The surface this nanobody covers, on an ABM domain-containing protein from Sphingobium, takes in helices, loops and neighbouring strands. Every structure and verdict here comes from computation, and none from a measured affinity.

Target: MSALSGRRIAGDHFVIYVRFTLNPGMREAYLALVKPVLEGIASDPLCKTTIVHTDDENPDDIVLYEIWEGTRERFMREETVKPYRADYARTLPSLLAKPAEAHWLRPTAEWYSAMLPTDGPA

Starting binder: QVKLQESGGGLVQPGGSLRLSCASSVPISEFLIMGWYRQAPGKQRELVAGIDWVELKDYADSVKGRFTISRDDAKNTVFLQMNSLTTEDTAVYYCNAVNLDKSKGEEYWGQGTQVTVSS

Here is the predicted structure of the unmutated complex.
Amino acid sequence: MSALSGRRIAGDHFVIYVRFTLNPGMREAYLALVKPVLEGIASDPLCKTTIVHTDDENPDDIVLYEIWEGTRERFMREETVKPYRADYARTLPSLLAKPAEAHWLRPTAEWYSAMLPTDGPA
Amino acid sequence: QVKLQESGGGLVQPGGSLRLSCASSVPISEFLIMGWYRQAPGKQRELVAGIDWVELKDYADSVKGRFTISRDDAKNTVFLQMNSLTTEDTAVYYCNAVNLDKSKGEEYWGQGTQVTVSS
């Protein structure tokens, strides 16, 4: 047993990596646009984690890292069509300087610090 | 009214290639997902390939590495490039699209195009 504590991500989880390169100055517009989607998926038990990143070396880029339970086919057929995604899908292309870069990833291993969370209640 | 029209099917020898096209009567930017399904005689319709609005793509295991889905928004068209065809790929191929809908997605189907792989 590793000294690091961790949660195993089983083979029935998948990851979506997406990089958006926005037109100059569109970061705040993007964040406002994605907010309803983030709120919608927050109540979805199949979404395990979604992290929205900015890229310090590419200020017009946004990177999403999403961990989902289930299959790619189910995501494509069912999650993609959720009503809370409709405005996002319609509007986002107008904010992009180039096509999105999207990839399916498969978690194979993860490690966690053994010291998480050691501070106690804030 | 949304209409999807497939083309590019035909007869081809094993090992050959075909490129299917699915032309849409509306901008394909209005769809959350588009894809290709196929149905062989006596079998249920199965997903072959899908592509969403951010070009995330998925493929049936039986076609991975041989088939490529792509989209061209300027032409309102989704393509399926089919390489290294075998007799197991013989089927009617259908285009499918799911529209943007604030309540739920509406689903559209083409009429299908026949692909026959035989020597």

Numbering runs sequentially along each chain, not by an antibody scheme. Every change is made to the binder, always on the best design so far.

Q: Binder D52 rests on target M76, and binder V98 on target V81. Do D52→N and V98→T improve complementarity at the interface?

A: Yes, predicted binding improves, and both are kept. The old contacts remain, and N52 adds a hydrogen bond to target T80. That bond may explain the gain, though T98 could contribute.

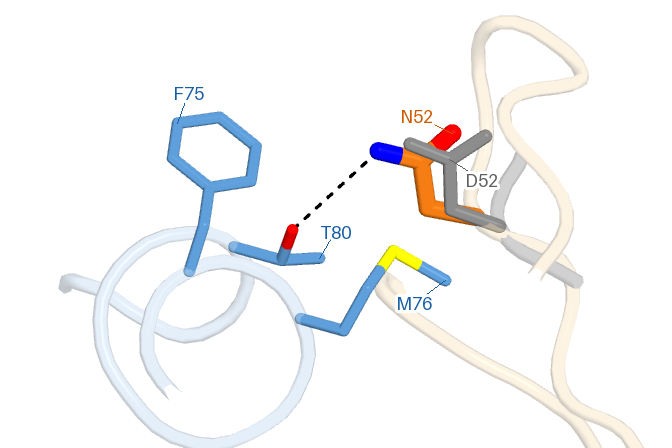
D52→N beside target M76 and T80, with the old side chain gray, the new one orange and target residues blue. Here and below, any dashes link polar atoms that lie close in one sampled model; a bond that most other predictions lack is treated as absent in the text.

Q: Binder D58 touches target M76 near the like-charged E73, while binder L100 touches target V81 and A86. After D58→E and L100→A, does the binder attach better?

A: Yes, it is predicted to, and both carry forward. E58 forms a salt bridge with target R77, probably through its longer reach, while binder A100 retains only the A86 contact.

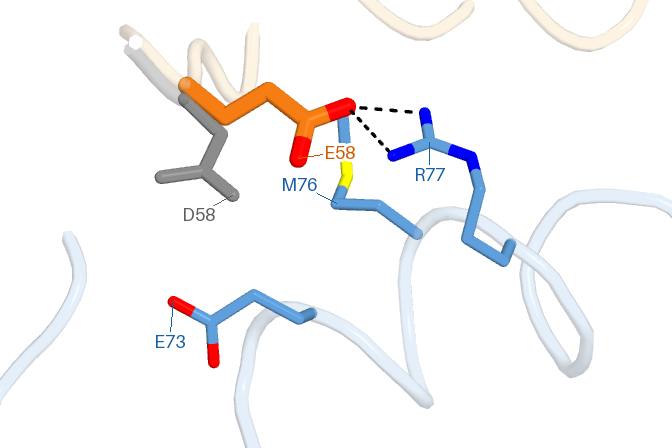
D58→E beside target E73, M76 and R77.

Q: Binder L32 lies against target T80, V81 and R85; binder E55 grazes target P99, A100 and A102. Which way do L32→K and E55→K shift affinity?

A: Sharply downward in the prediction, so both are dropped. No reliable pose emerges. Burying lysine's charge beside target R85 may be costly, but either change could be responsible.

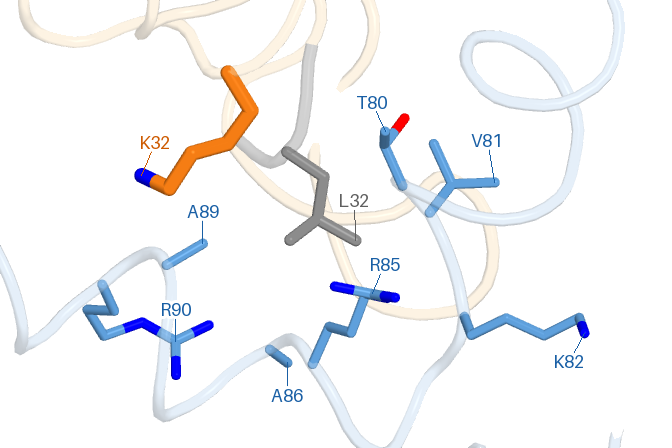
L32→K near target T80, V81 and R85.

Q: Do L32→W, on that same patch, and N52→V, at target M76 and T80, leave the target bound more firmly?

A: No, far less firmly in the model, and neither stays. The pose is uncertain, but tryptophan may crowd the patch, and valine's side chain cannot hydrogen-bond to T80.

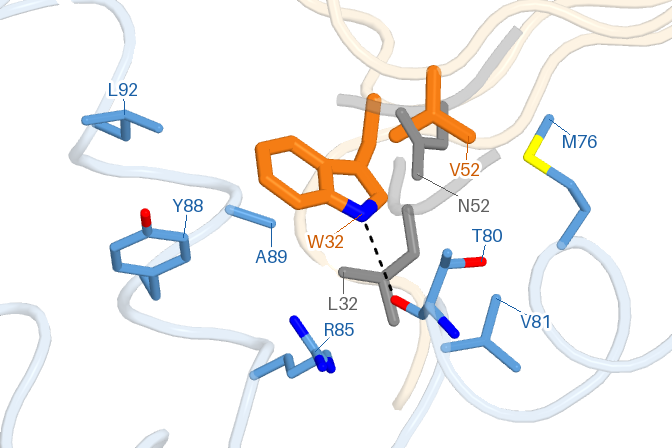
L32→W and N52→V near target M76, T80, V81 and R85.

Q: Binder I51 only brushes target M76, as binder K102 does target P83. Do I51→Y and K102→R improve the fit?

A: No, predicted binding worsens, and both are discarded. Y51 remains marginal, R102 finds no lasting partner, and binder E58 loses its bridge to target R77, suggesting an indirect cost.

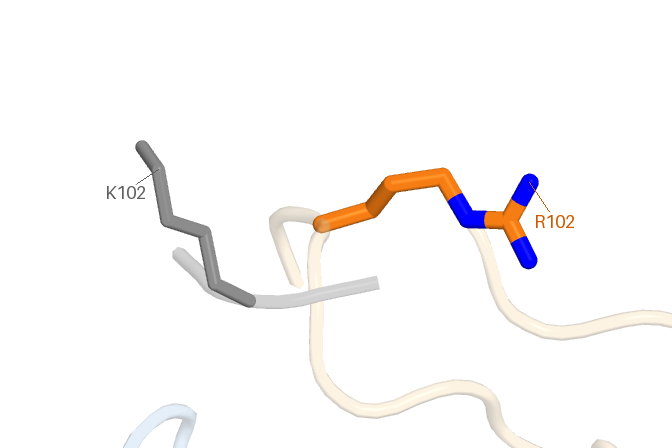
K102→R, with the old binder laid onto the new pose and no target residue close enough to draw.

Q: Binder W53, in CDR2, leans on the target helix at R85, Y88, A89 and L92. Is attachment better after W53→V?

A: Yes, modelled attachment is better, and valine is adopted. V53 meets target A89, L92 and P93, and binder E30 gains a salt bridge to target R90. Shedding the bulky indole may let the binder settle against this helix.

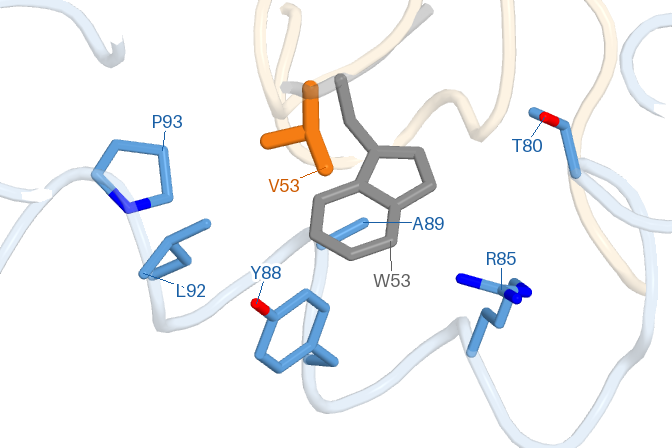
W53→V beside target R85, Y88, A89, L92 and P93.

Q: With V53 on that helix and binder G105 lacking a stable contact, which way do V53→Y and G105→Q move affinity?

A: Upward; computed affinity rises, and both are kept. Y53 contacts target T80, R85, Y88 and A89, hydrogen-bonding to R85. Q105 rests on target V81 and hydrogen-bonds to its backbone. Either could supply the gain.

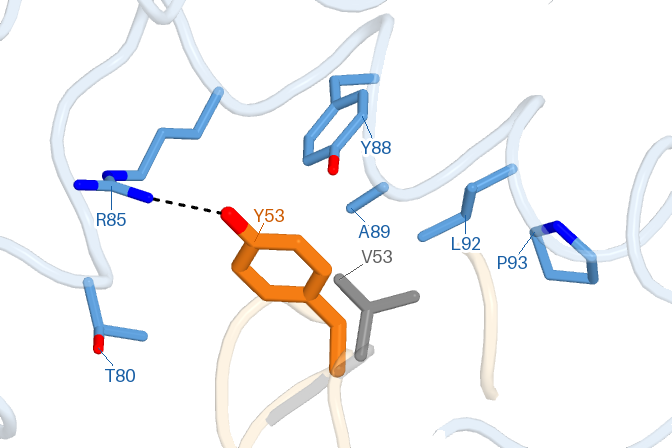
V53→Y beside target T80, R85, Y88 and A89.

Q: Binder L56 nestles among target I16, M76, A102, H103 and W104. Do L56→I and Y53→W, replacing the tyrosine bonded to target R85, give a firmer hold?

A: No, the predicted hold is far weaker, so neither stays. I56 loses target M76 and H103, W53 loses the R85 bond, and binder E30's salt bridge goes. Isoleucine's earlier branching and tryptophan's bulk may both fit poorly.

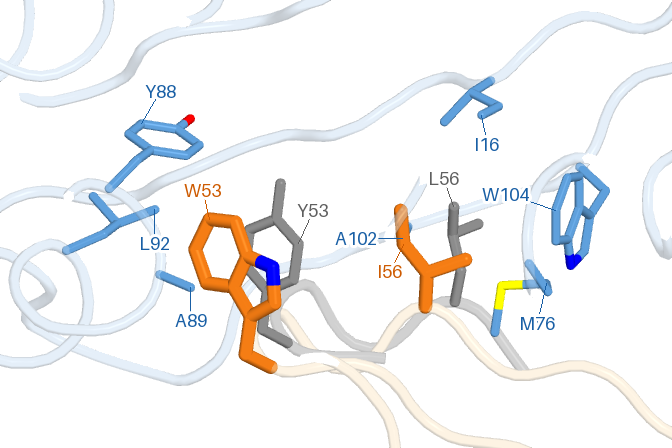
L56→I and Y53→W near target I16, Y88, A89 and W104.

Q: Binder I33, in CDR1, touches target M76. Does I33→L improve complementarity?

A: No, predicted binding is essentially unchanged, and isoleucine stays. L33 also reaches target T80 and V81, but that extra contact apparently adds little.

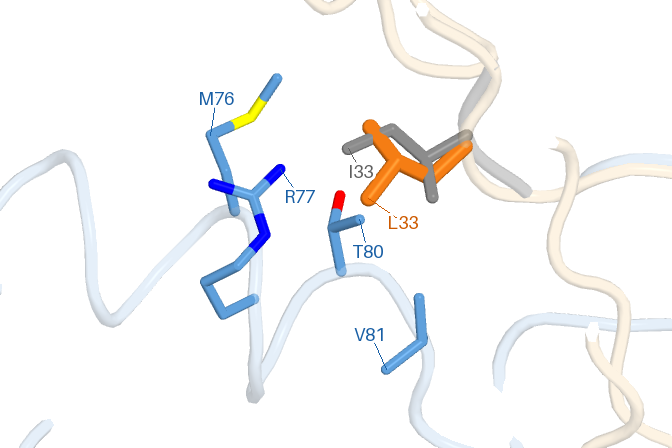
I33→L beside target M76, T80 and V81.

Q: Binder E55 skims target P99, A100 and A102, and binder K102 now has no regular partner. After E55→Q and K102→E, does the binder attach better?

A: No, it is expected to attach about as before, and neither is kept. Q55 settles on target P99 and A100, while E102 grazes target P83. Neither original charge seems essential.

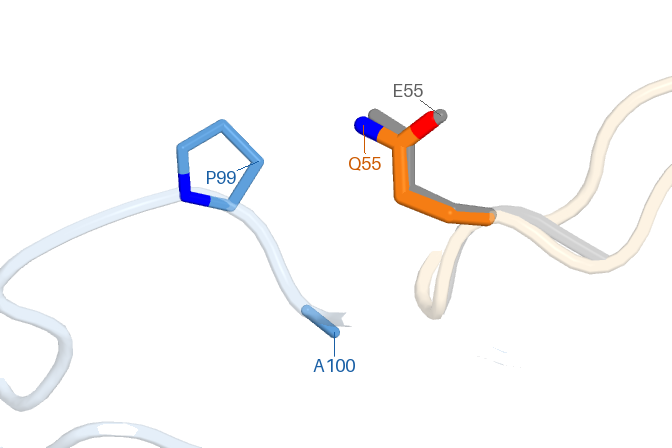
E55→Q beside target P99 and A100.

Q: Binder Q105, in CDR3, touches target V81 and bonds to its backbone. Which way does Q105→L shift affinity?

A: Neither way; predicted affinity is about level, and glutamine stays. L105 still touches V81, so nonpolar contact may make up for the missing hydrogen bond.

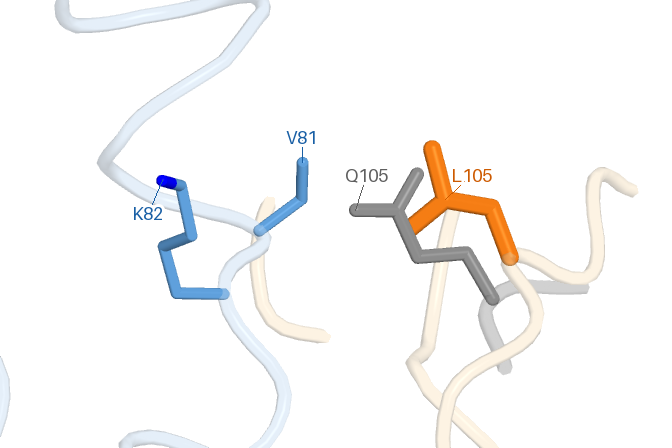
Q105→L beside target V81 and K82.

Q: Binder Y53 covers target T80, R85, Y88 and A89, and binder E55 hovers by target A100. Do Y53→S and E55→N leave the target held more firmly?

A: No, about as firmly in the model, and neither is adopted. S53 retains only target A89, while N55 hydrogen-bonds to the backbone of target A100. That bond and new contacts elsewhere may offset the lost ring.

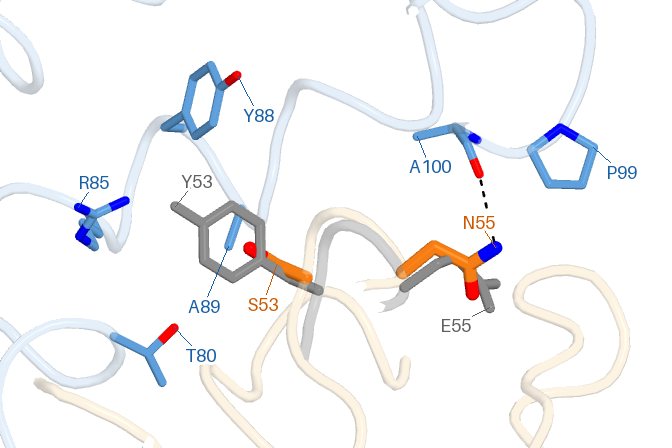
Y53→S and E55→N near target R85, A89, P99 and A100.

Q: Binder S29 just reaches target A89, R90 and P93, while binder L56 sits against the target's strands. Do S29→F and L56→R improve the fit?

A: No, predicted binding worsens greatly, and both are rejected. There is no dependable pose to inspect. Arginine plausibly suits the largely nonpolar site poorly, though phenylalanine may also interfere.

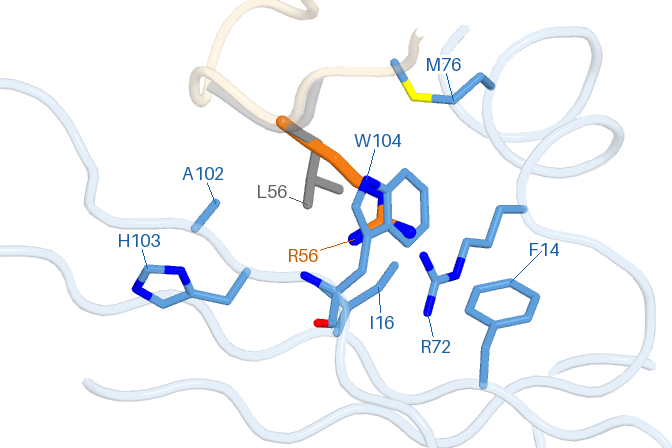
L56→R, laid onto the earlier design's pose, near target I16, M76, A102 and W104.

Q: Binder N52 hydrogen-bonds to target T80, and binder Q105 to target V81. After N52→D and Q105→R, is attachment better?

A: No, computed attachment is poorer, and neither stays. Both new residues touch those partners without the hydrogen bonds, and binder E30's salt bridge disappears. Charges may be hard to accommodate against this uncharged pair.

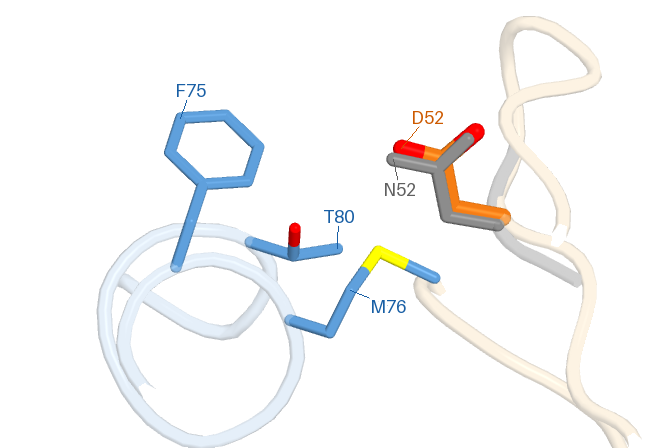
N52→D beside target F75, M76 and T80.

Q: Binder G50 scarcely meets target M76, while binder N52 contacts both M76 and T80. Where do G50→Y and N52→M send affinity?

A: Steeply downward in the prediction, so both are dropped. Y50 presses on target M76, and M52 meets target F75 and T80 without a hydrogen bond. Binder E58 switches from target R77 to R72, and binder E30 loses its bridge. The added bulk probably shifts the interface.

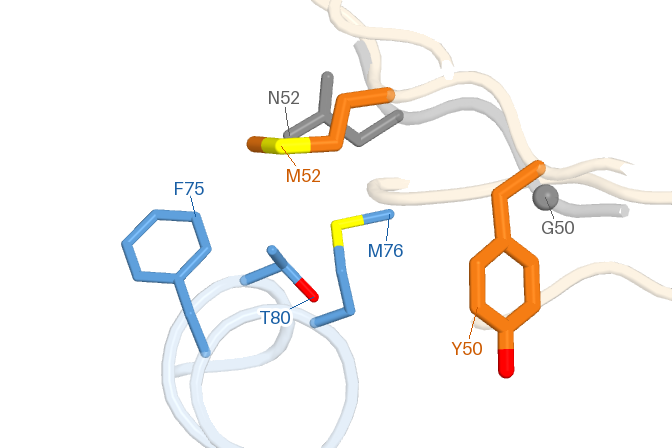
G50→Y and N52→M beside target F75, M76 and T80.

The best design overall carries D52→N, W53→Y, D58→E, V98→T, L100→A and G105→Q, and is predicted to bind far better than the start, with a confidently modelled interface.

Final binder: QVKLQESGGGLVQPGGSLRLSCASSVPISEFLIMGWYRQAPGKQRELVAGINYVELKEYADSVKGRFTISRDDAKNTVFLQMNSLTTEDTAVYYCNATNADKSKQEEYWGQGTQVTVSS

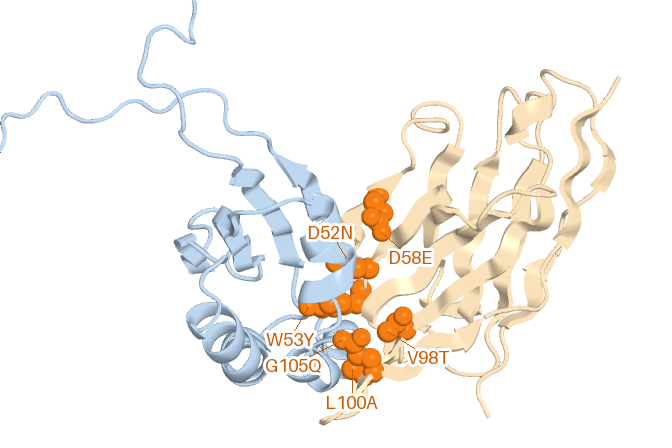
The final complex, with the target pale blue, the binder pale orange and side chains that differ from the start as orange spheres.

So what does this target want? The predictions favor nonpolar binder side chains at the core: L56 against the strands, V54 on target F20, I33 on target M76 and L32 on target V81. Beside them they favor a compact, neutral hydrogen-bonding residue, N52, facing target T80. Binder glutamates E30 and E58 pair with target R90 and R77, and these bridges appear in improved designs and vanish in several poorer ones.

Binder position 53 accommodates tyrosine, valine or, alongside N55, serine, while tryptophan fares less well. Position 105 accepts glutamine or leucine. The predictions discourage extra bulk or charge at binder positions 32 and 52, a large residue at 50, and replacing L56, although each of these warnings rests on changes made in pairs.